The target is a heme-binding HmuY-like protein from Bacteroidota.

Target sequence: MKLSIYLFTLLLMGTLFVSCDKSDINYENDFDKSYKAWENFKASSQNSYRYMVVFGSWTGYGTETIITVKNGQVTGRSFVGKGFVNGQNTTPTVVEEWTEDESSINTHEKGAAAITLDEIYNKAKTDYLLKRDDARTYFETNNNGMISSCGYTPENCADDCFNGVTIQYIEKL

Starting nanobody, numbered sequentially along the chain: QLQLVESGGGLVQAGGSMRLSCAASRNIDDYIVGWHRQAPGKQRELVAKILRKNPSFADSVKGRFTISRDNTKNTVYLQMNSLKVEDTAVYYCAAFDIAKRINYWGQGTQVTVSS

Here is the predicted structure of the unmutated complex.
Amino acid sequence: MKLSIYLFTLLLMGTLFVSCDKSDINYENDFDKSYKAWENFKASSQNSYRYMVVFGSWTGYGTETIITVKNGQVTGRSFVGKGFVNGQNTTPTVVEEWTEDESSINTHEKGAAAITLDEIYNKAKTDYLLKRDDARTYFETNNNGMISSCGYTPENCADDCFNGVTIQYIEKL
Amino acid sequence: QLQLVESGGGLVQAGGSMRLSCAASRNIDDYIVGWHRQAPGKQRELVAKILRKNPSFADSVKGRFTISRDNTKNTVYLQMNSLKVEDTAVYYCAAFDIAKRINYWGQGTQVTVSS
């Protein structure tokens, strides 16, 4: 009985040591702090919030997608696309907009993916922040400690090769 | 905010050369930087851009224009050779913050190519 308990304890500690790998991600300490800020916000918001994903490009075309989450489920997207009008000066104008409610989610092809902040944080840890020999990684937490930008670019890219997400705000419903 | 100031524009004869400079008010290492141009009544179009050490060009200027950057001076250069009348436009310096997804534009400098 005692020997079996020690063997079981050693196996659990052994599996913990095997699973305790070197960090696979850049910004690990900053990510952990940001994840705690998200967990606190998730609890205080009752997992009900909206966040705005922004896309900009070096061409000046840009988009804003507001994703609404209620009780951990995406229930809406609002989209605005902005671009330059021919013959106009330097200020982009709205060239497209639409709204989706719970019954019409994903009926438009444009806009940021209809996902939760839980999914964003999972993507950050499992993809965006991974250490890569030939990429530059970005991590910013300007949404009260929560992600404001997270992603990477290949070092050899000459275009806008950002693989990630940029979030302008996160707010309770 | 990032400020961009272009210089070096003006009048040049077809077949001639001109160099544009764009001075940034702070570090631009993590920016896509370059030039767009806009002729009267036309849409603004890409001319050249550079991310870190990797340049890219519009087809209409390949082989004639080169782009470079000096990160110690926060400055980007456009060397324009074999200029054509069709190159006449206002040239705008642009910088794009990759992480924040924000564009910054200069005030523009006129380039006029006479035949």

All structures and binding effects described here came from computation rather than experiment.

## Arg52 to Phe, Lys100 to Arg

The first mutant changed the nanobody's Arg52 to Phe in CDR2 and Lys100 to Arg in CDR3, and was predicted to bind more tightly. Arg52 had formed a salt bridge with target Glu155 and hydrogen bonds to Thr153 and the Pro154 backbone, but lay close to the like-charged Arg136. Phe52 rested against Arg136, Thr153 and Glu155, while Arg100 kept the salt bridge to target Glu140. Relief of repulsion may have helped, though neither substitution was tested alone. This mutant became the template.

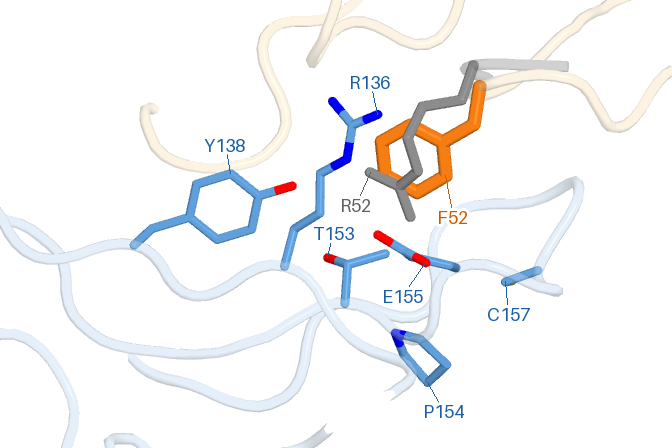
Arg52 to Phe, with the old side chain gray, the new one orange, and target residues including Arg136, Thr153 and Glu155 blue. Dashes in these pictures mark polar contacts in a single prediction; the description keeps to bonds found in a majority of the models.

## Phe52 to Tyr, Asn103 to His

Changing Phe52 to Tyr and CDR3's Asn103 to His left predicted binding about the same. Tyr52 preserved the ring contacts and added a hydrogen bond to target Tyr138. His103 lay against target Trp58 and hydrogen-bonded to its backbone instead of Ser57's. The new contacts brought no net benefit, and the template was kept.

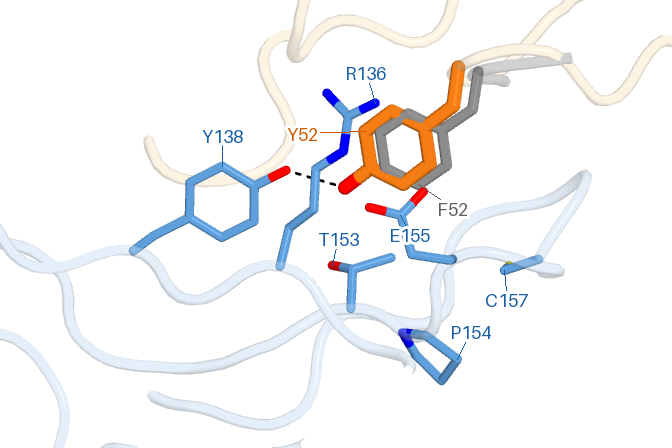
Phe52 to Tyr beside target Arg136, Tyr138, Thr153 and Glu155.

## Phe96 to Leu, Asn103 to Ala

With Phe96 to Leu and Asn103 to Ala, both in CDR3, the nanobody was more likely to bind, by the model. Phe96 had covered target Gly56, Ser57 and Trp58; leucine retained Gly56 and Trp58. Ala103 gave up the hydrogen bond to the Ser57 backbone, while framework Arg44 reached target Phe84 and Asn89. Smaller side chains may have settled more easily against this strand. Both substitutions were carried forward.

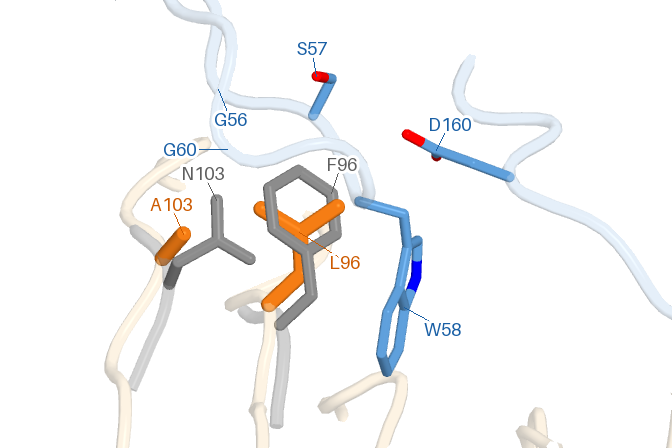
Phe96 to Leu and Asn103 to Ala near target Gly56, Ser57 and Trp58.

## Ile32 to Leu

Ile32 to Leu, alone in CDR1, was predicted to tighten binding. Isoleucine had touched target Trp58 and Asp160, and leucine extended this to Asp159. Elsewhere, binder Leu51, Ile98 and Ala99 gained contacts, although Arg44 lost its recent ones. Moving the side chain's branch point probably improved the fit, and this mutant became the template.

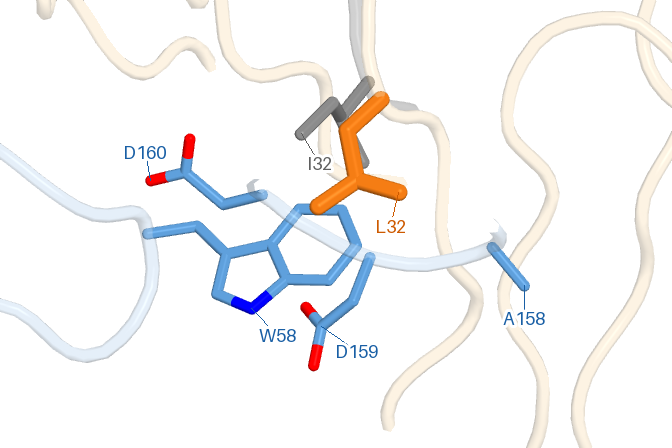
Ile32 to Leu beside target Trp58, Asp159 and Asp160.

## Asp29 to Glu

The CDR1 substitution Asp29 to Glu made little difference to predicted binding. Aspartate had only grazed target Arg136, whereas the longer glutamate formed a salt bridge with it. Such a pair may barely repay the cost of shedding water and ordering its side chains. The template kept Asp29.

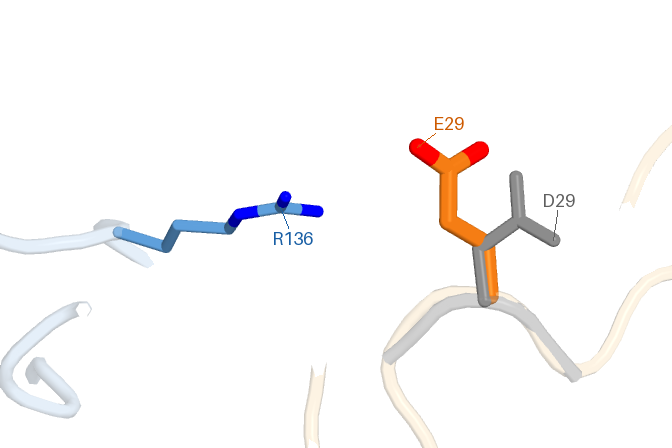
Asp29 to Glu beside target Arg136.

## Val33 to Leu, Asn54 to Met

A mutant combining Val33 to Leu in CDR1 with Asn54 to Met in CDR2 was predicted to bind more weakly and was dropped. Either residue at 33 scarcely reached target Trp58. Met54 still lay along target Asn156, Cys157 and Ala158, but lacked asparagine's hydrogen bonds to the Glu155 and Cys157 backbone. That loss is a plausible cause, although Leu33 may have contributed.

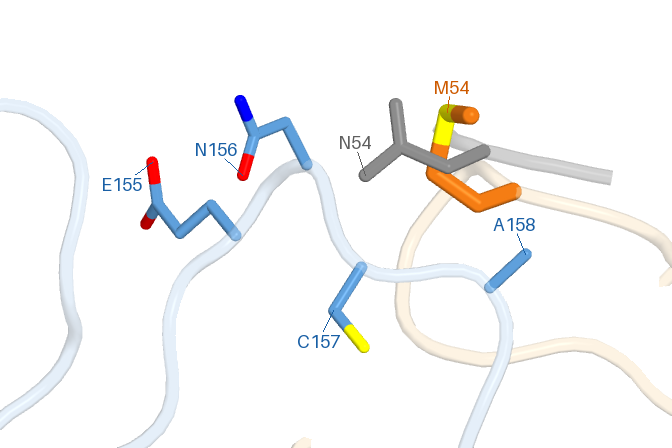
Asn54 to Met along target Glu155 through Ala158.

## Lys49 to Gln, Phe52 to Thr

Binding was predicted to be far weaker after Lys49 to Gln and Phe52 to Thr, both in CDR2. Gln49 stayed against target Trp58 and Asp159, but reduced the Asp159 salt bridge to a hydrogen bond. Thr52 offered a hydrogen bond to the target's Glu155 backbone in place of the ring's broad contact. Either loss could have mattered, and neither substitution was kept.

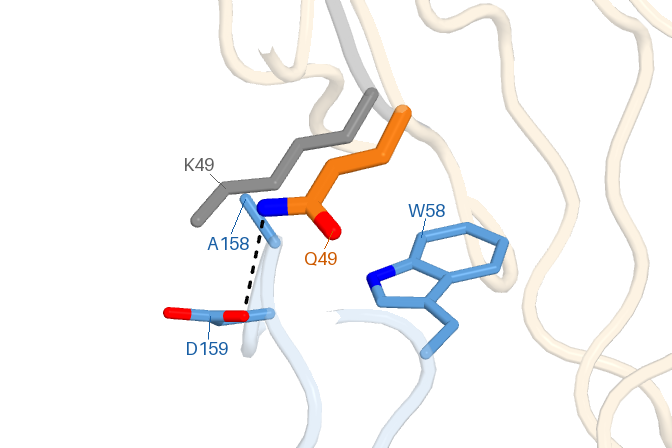
Lys49 to Gln near target Trp58, Ala158 and Asp159.

## Leu51 to Arg, Ala94 to Leu

Leu51 to Arg in CDR2, with Ala94 to Leu in CDR3, made binding far less likely, by the model. Leu51 had rested on target Cys157 and Ala158. Arginine hydrogen-bonded to Thr153 and the adjoining loop's backbone, but binder Phe52 lost Thr153 and Asn54 lost its bond to Cys157. Position 94 still touched target Trp58. Added bulk may have disturbed well-placed neighbours, and the template stood.

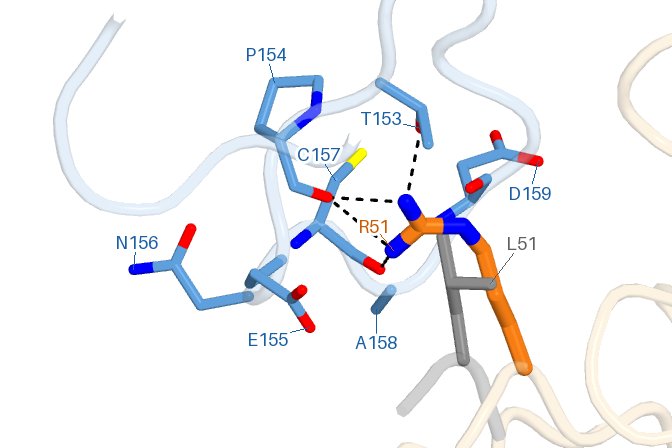
Leu51 to Arg beside target Thr153 through Asp159.

## Phe52 to Trp, Asn54 to Gly

The mutant carrying Phe52 to Trp and Asn54 to Gly was predicted to bind much more weakly and was discarded. Tryptophan met the same target residues as phenylalanine. Glycine, however, lost asparagine's hydrogen bonds to the target backbone and only brushed Ala158. This points toward position 54, without excluding a cost from the larger ring.

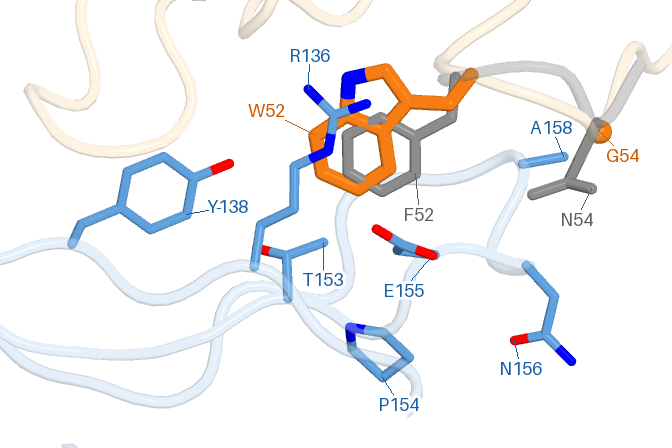
Phe52 to Trp and Asn54 to Gly near target Arg136, Thr153, Glu155 and Ala158.

## Asp29 to Asn, Phe52 to Val

Predicted binding fell sharply with Asp29 to Asn and Phe52 to Val. Asn29 gained a backbone hydrogen bond to target Arg136, but valine retained only Glu155 among the ring's partners. Binder Asn54 also exchanged its usual hydrogen bonds for one to the target's Asn156 backbone. Valine was probably too small to span this surface. The template was unchanged.

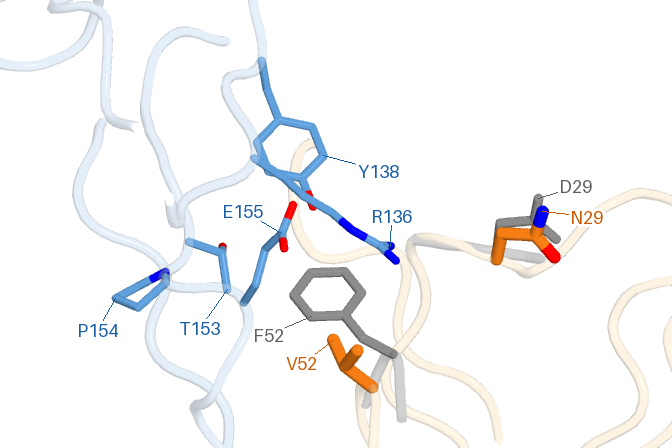
Phe52 to Val and Asp29 to Asn near target Arg136, Thr153 and Glu155.

## Arg100 to Asn

With Arg100 to Asn alone, the nanobody was predicted to bind about as tightly as the template. A hydrogen bond replaced the salt bridge to target Glu140, suggesting that a neutral polar partner suffices here. Arg100 stayed.

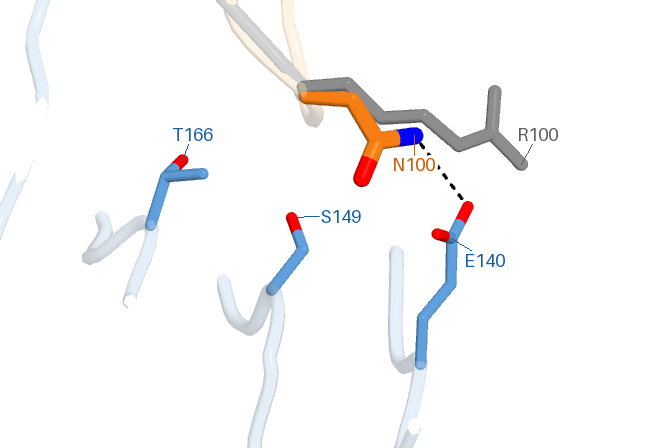
Arg100 to Asn near target Glu140, Ser149 and Thr166.

## Leu32 to Phe, Val33 to Leu

Together, Leu32 to Phe and Val33 to Leu left the nanobody less likely to bind, by the model, and were not retained. Phe32 kept target Trp58 and Asp160 but traded Asp159 for Thr153, and the contacts that binder Leu51, Ile98 and Ala99 had gained with Leu32 disappeared. The ring may have been too bulky. However, Leu33, still marginal to Trp58, had also featured in an earlier setback.

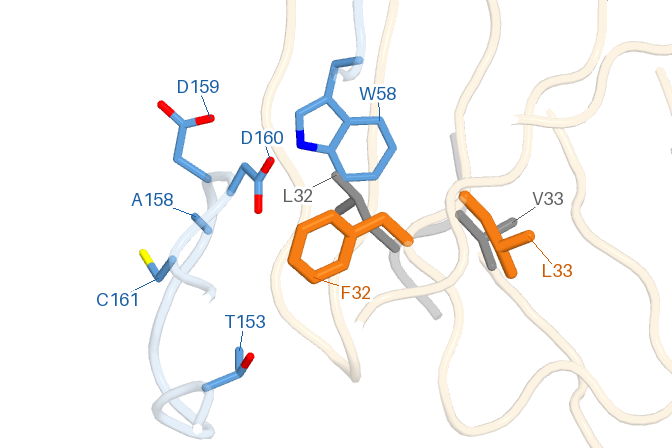
Leu32 to Phe and Val33 to Leu near target Trp58, Thr153, Asp159 and Asp160.

## Phe52 to Asp, Arg100 to Tyr

By the model, a mutant with Phe52 to Asp and Arg100 to Tyr was far less likely to bind. It could not be placed reliably on the target, so its contacts offer no explanation. Replacing a ring with a negative charge near target Glu155 could be unfavourable, but that is conjecture. The template stood.

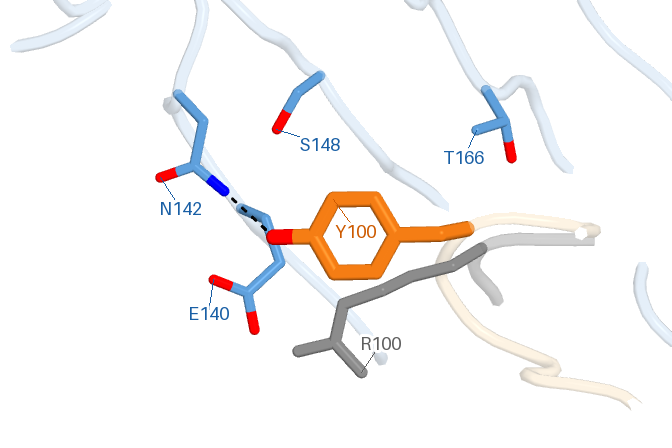
Arg100 to Tyr with target Glu140, Asn142, Ser148 and Thr166.

## Asp29 to Glu, Ile98 to Pro

Pairing Asp29 to Glu with Ile98 to Pro in CDR3 left predicted binding essentially unchanged. Glu29 again bridged to target Arg136, while proline only skimmed target Asp160 and Phe162, where isoleucine had nestled. Since Glu29 alone had been neutral, the isoleucine contacts appeared dispensable. Neither substitution was adopted.

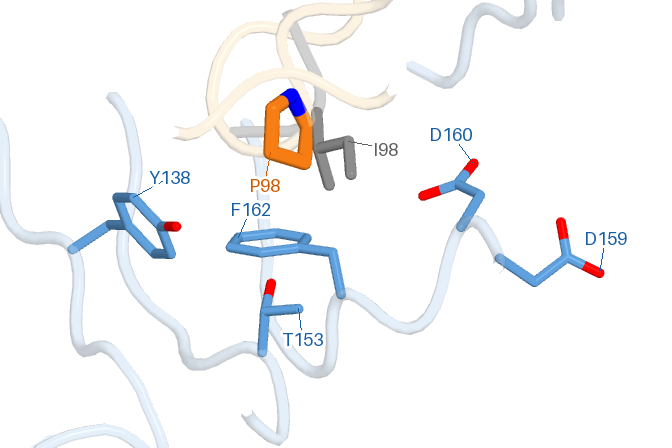
Ile98 to Pro near target Thr153, Asp160 and Phe162.

## Lys49 to Leu

On its own, Lys49 to Leu was predicted to weaken binding. Leucine maintained contact with target Trp58 and Asp159 but could not form the salt bridge to Asp159. This charge pair therefore seemed more valuable than the one at Glu140, and the template kept its lysine.

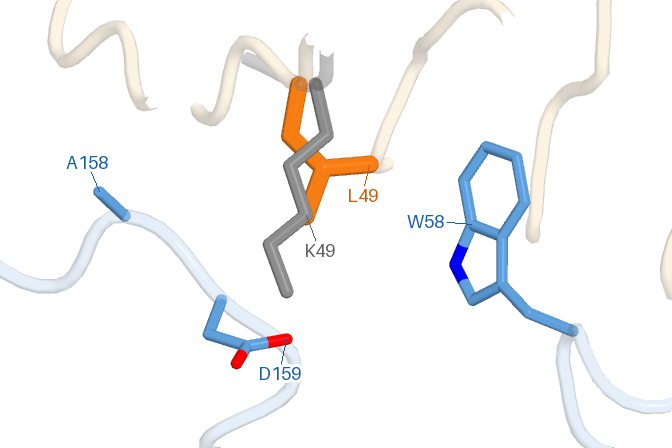
Lys49 to Leu beside target Trp58, Ala158 and Asp159.

## Leu51 to Tyr

The Leu51 to Tyr mutant was predicted to bind far more weakly and was set aside. Tyrosine hydrogen-bonded to target Tyr138 and Thr153 but left Cys157, and binder Phe52 lost its Thr153 contact, as it had with Arg51. A large residue here probably competes with Phe52 for space.

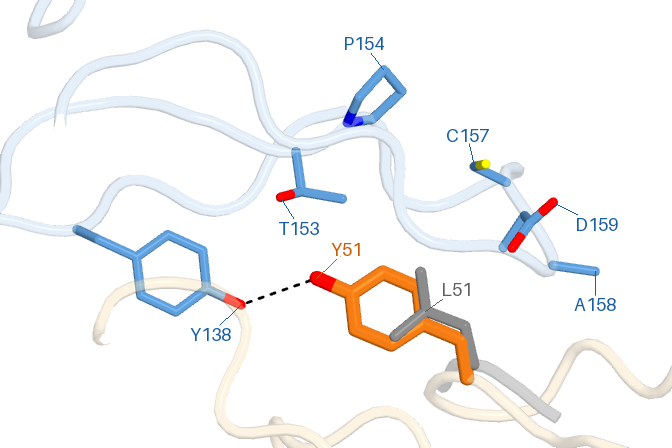
Leu51 to Tyr near target Tyr138, Thr153, Cys157 and Ala158.

## Gly34 to Ser, Phe52 to Leu

Much weaker binding was predicted for Gly34 to Ser in CDR1 combined with Phe52 to Leu. Position 34 remained at the fringe of target Trp58, while Leu52 lost target Thr153 and hardly reached Arg136 or Glu155. Hydrophobicity alone may not replace the flat ring, although serine's effect was not separated. Neither entered the template.

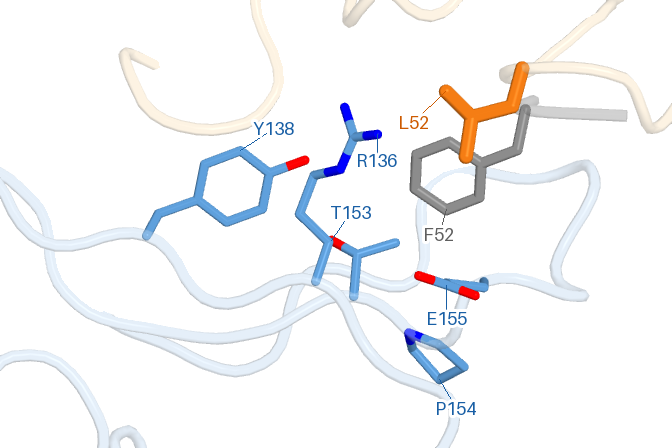
Phe52 to Leu near target Arg136, Thr153 and Glu155.

## Ile98 to Trp, Ala99 to Pro

Ile98 to Trp and Ala99 to Pro, adjacent in CDR3, made binding much less likely, by the model, and were rejected. Trp98 kept target Phe162 but exchanged Asp160 for Thr153. Pro99 lost Phe162 while preserving the Tyr138 contact and backbone hydrogen bonds to target Ser149 and Thr166. These modest changes do not explain so large a drop; crowding or backbone strain might.

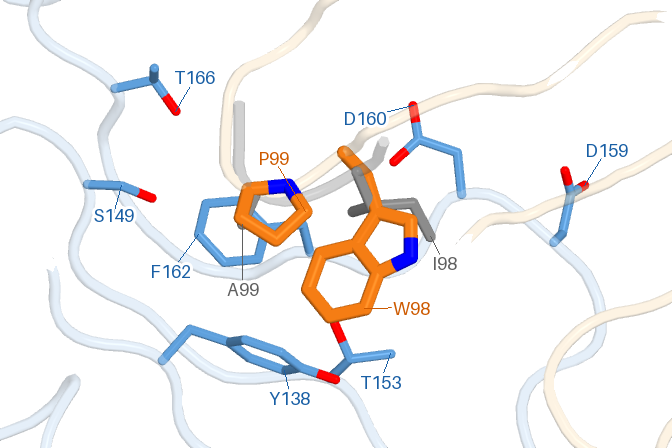
Ile98 to Trp and Ala99 to Pro near target Tyr138, Ser149, Phe162 and Thr166.

## The resulting design

The best design was the template established by Ile32 to Leu, which also carried Arg52 to Phe, Phe96 to Leu, Lys100 to Arg and Asn103 to Ala. It was predicted to bind far more tightly than the starting nanobody, with a confidently modelled interface.

Final sequence: QLQLVESGGGLVQAGGSMRLSCAASRNIDDYLVGWHRQAPGKQRELVAKILFKNPSFADSVKGRFTISRDNTKNTVYLQMNSLKVEDTAVYYCAALDIARRIAYWGQGTQVTVSS

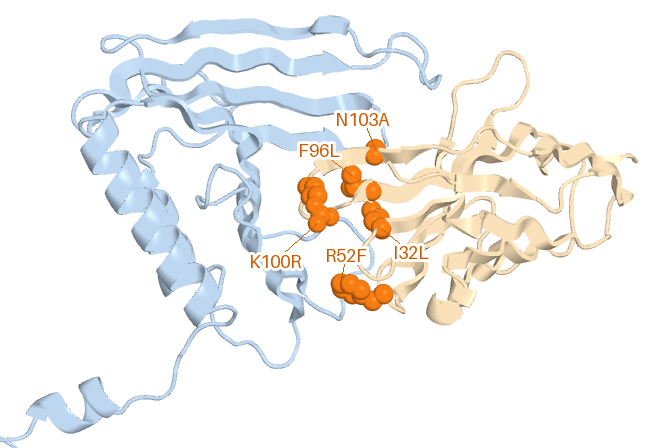
The final complex, with the target pale blue, the binder pale orange, and side chains that differ from the start as orange spheres.

## What the predictions favored

In CDR2, the predictions favored Phe or Tyr at 52, lying across target Arg136, Thr153 and Glu155. Every mutant with a smaller residue there fared much worse, although each carried a second substitution. They also favored a positive Lys49 against target Asp159, a compact Leu51 beside Cys157 and Ala158, and probably Asn54 for its hydrogen bonds to that loop's backbone.

Around target Trp58, modest nonpolar side chains were preferred: Leu32 and, as a pair, Leu96 and Ala103. Binder Ala99 hydrogen-bonded through its backbone to target Ser149 and Thr166. Binder Asp30 and Arg101 formed salt bridges with target Arg136 and Asp160, respectively, but were never varied. Positions 29 and 100 tolerated other polar residues.

The predictions argued against bulk at 51, losing the charge at 49, shrinking 52, and combining Trp98 with Pro99. Extra hydrogen bonds brought no predicted benefit when they came with disruption of the existing CDR2 fit.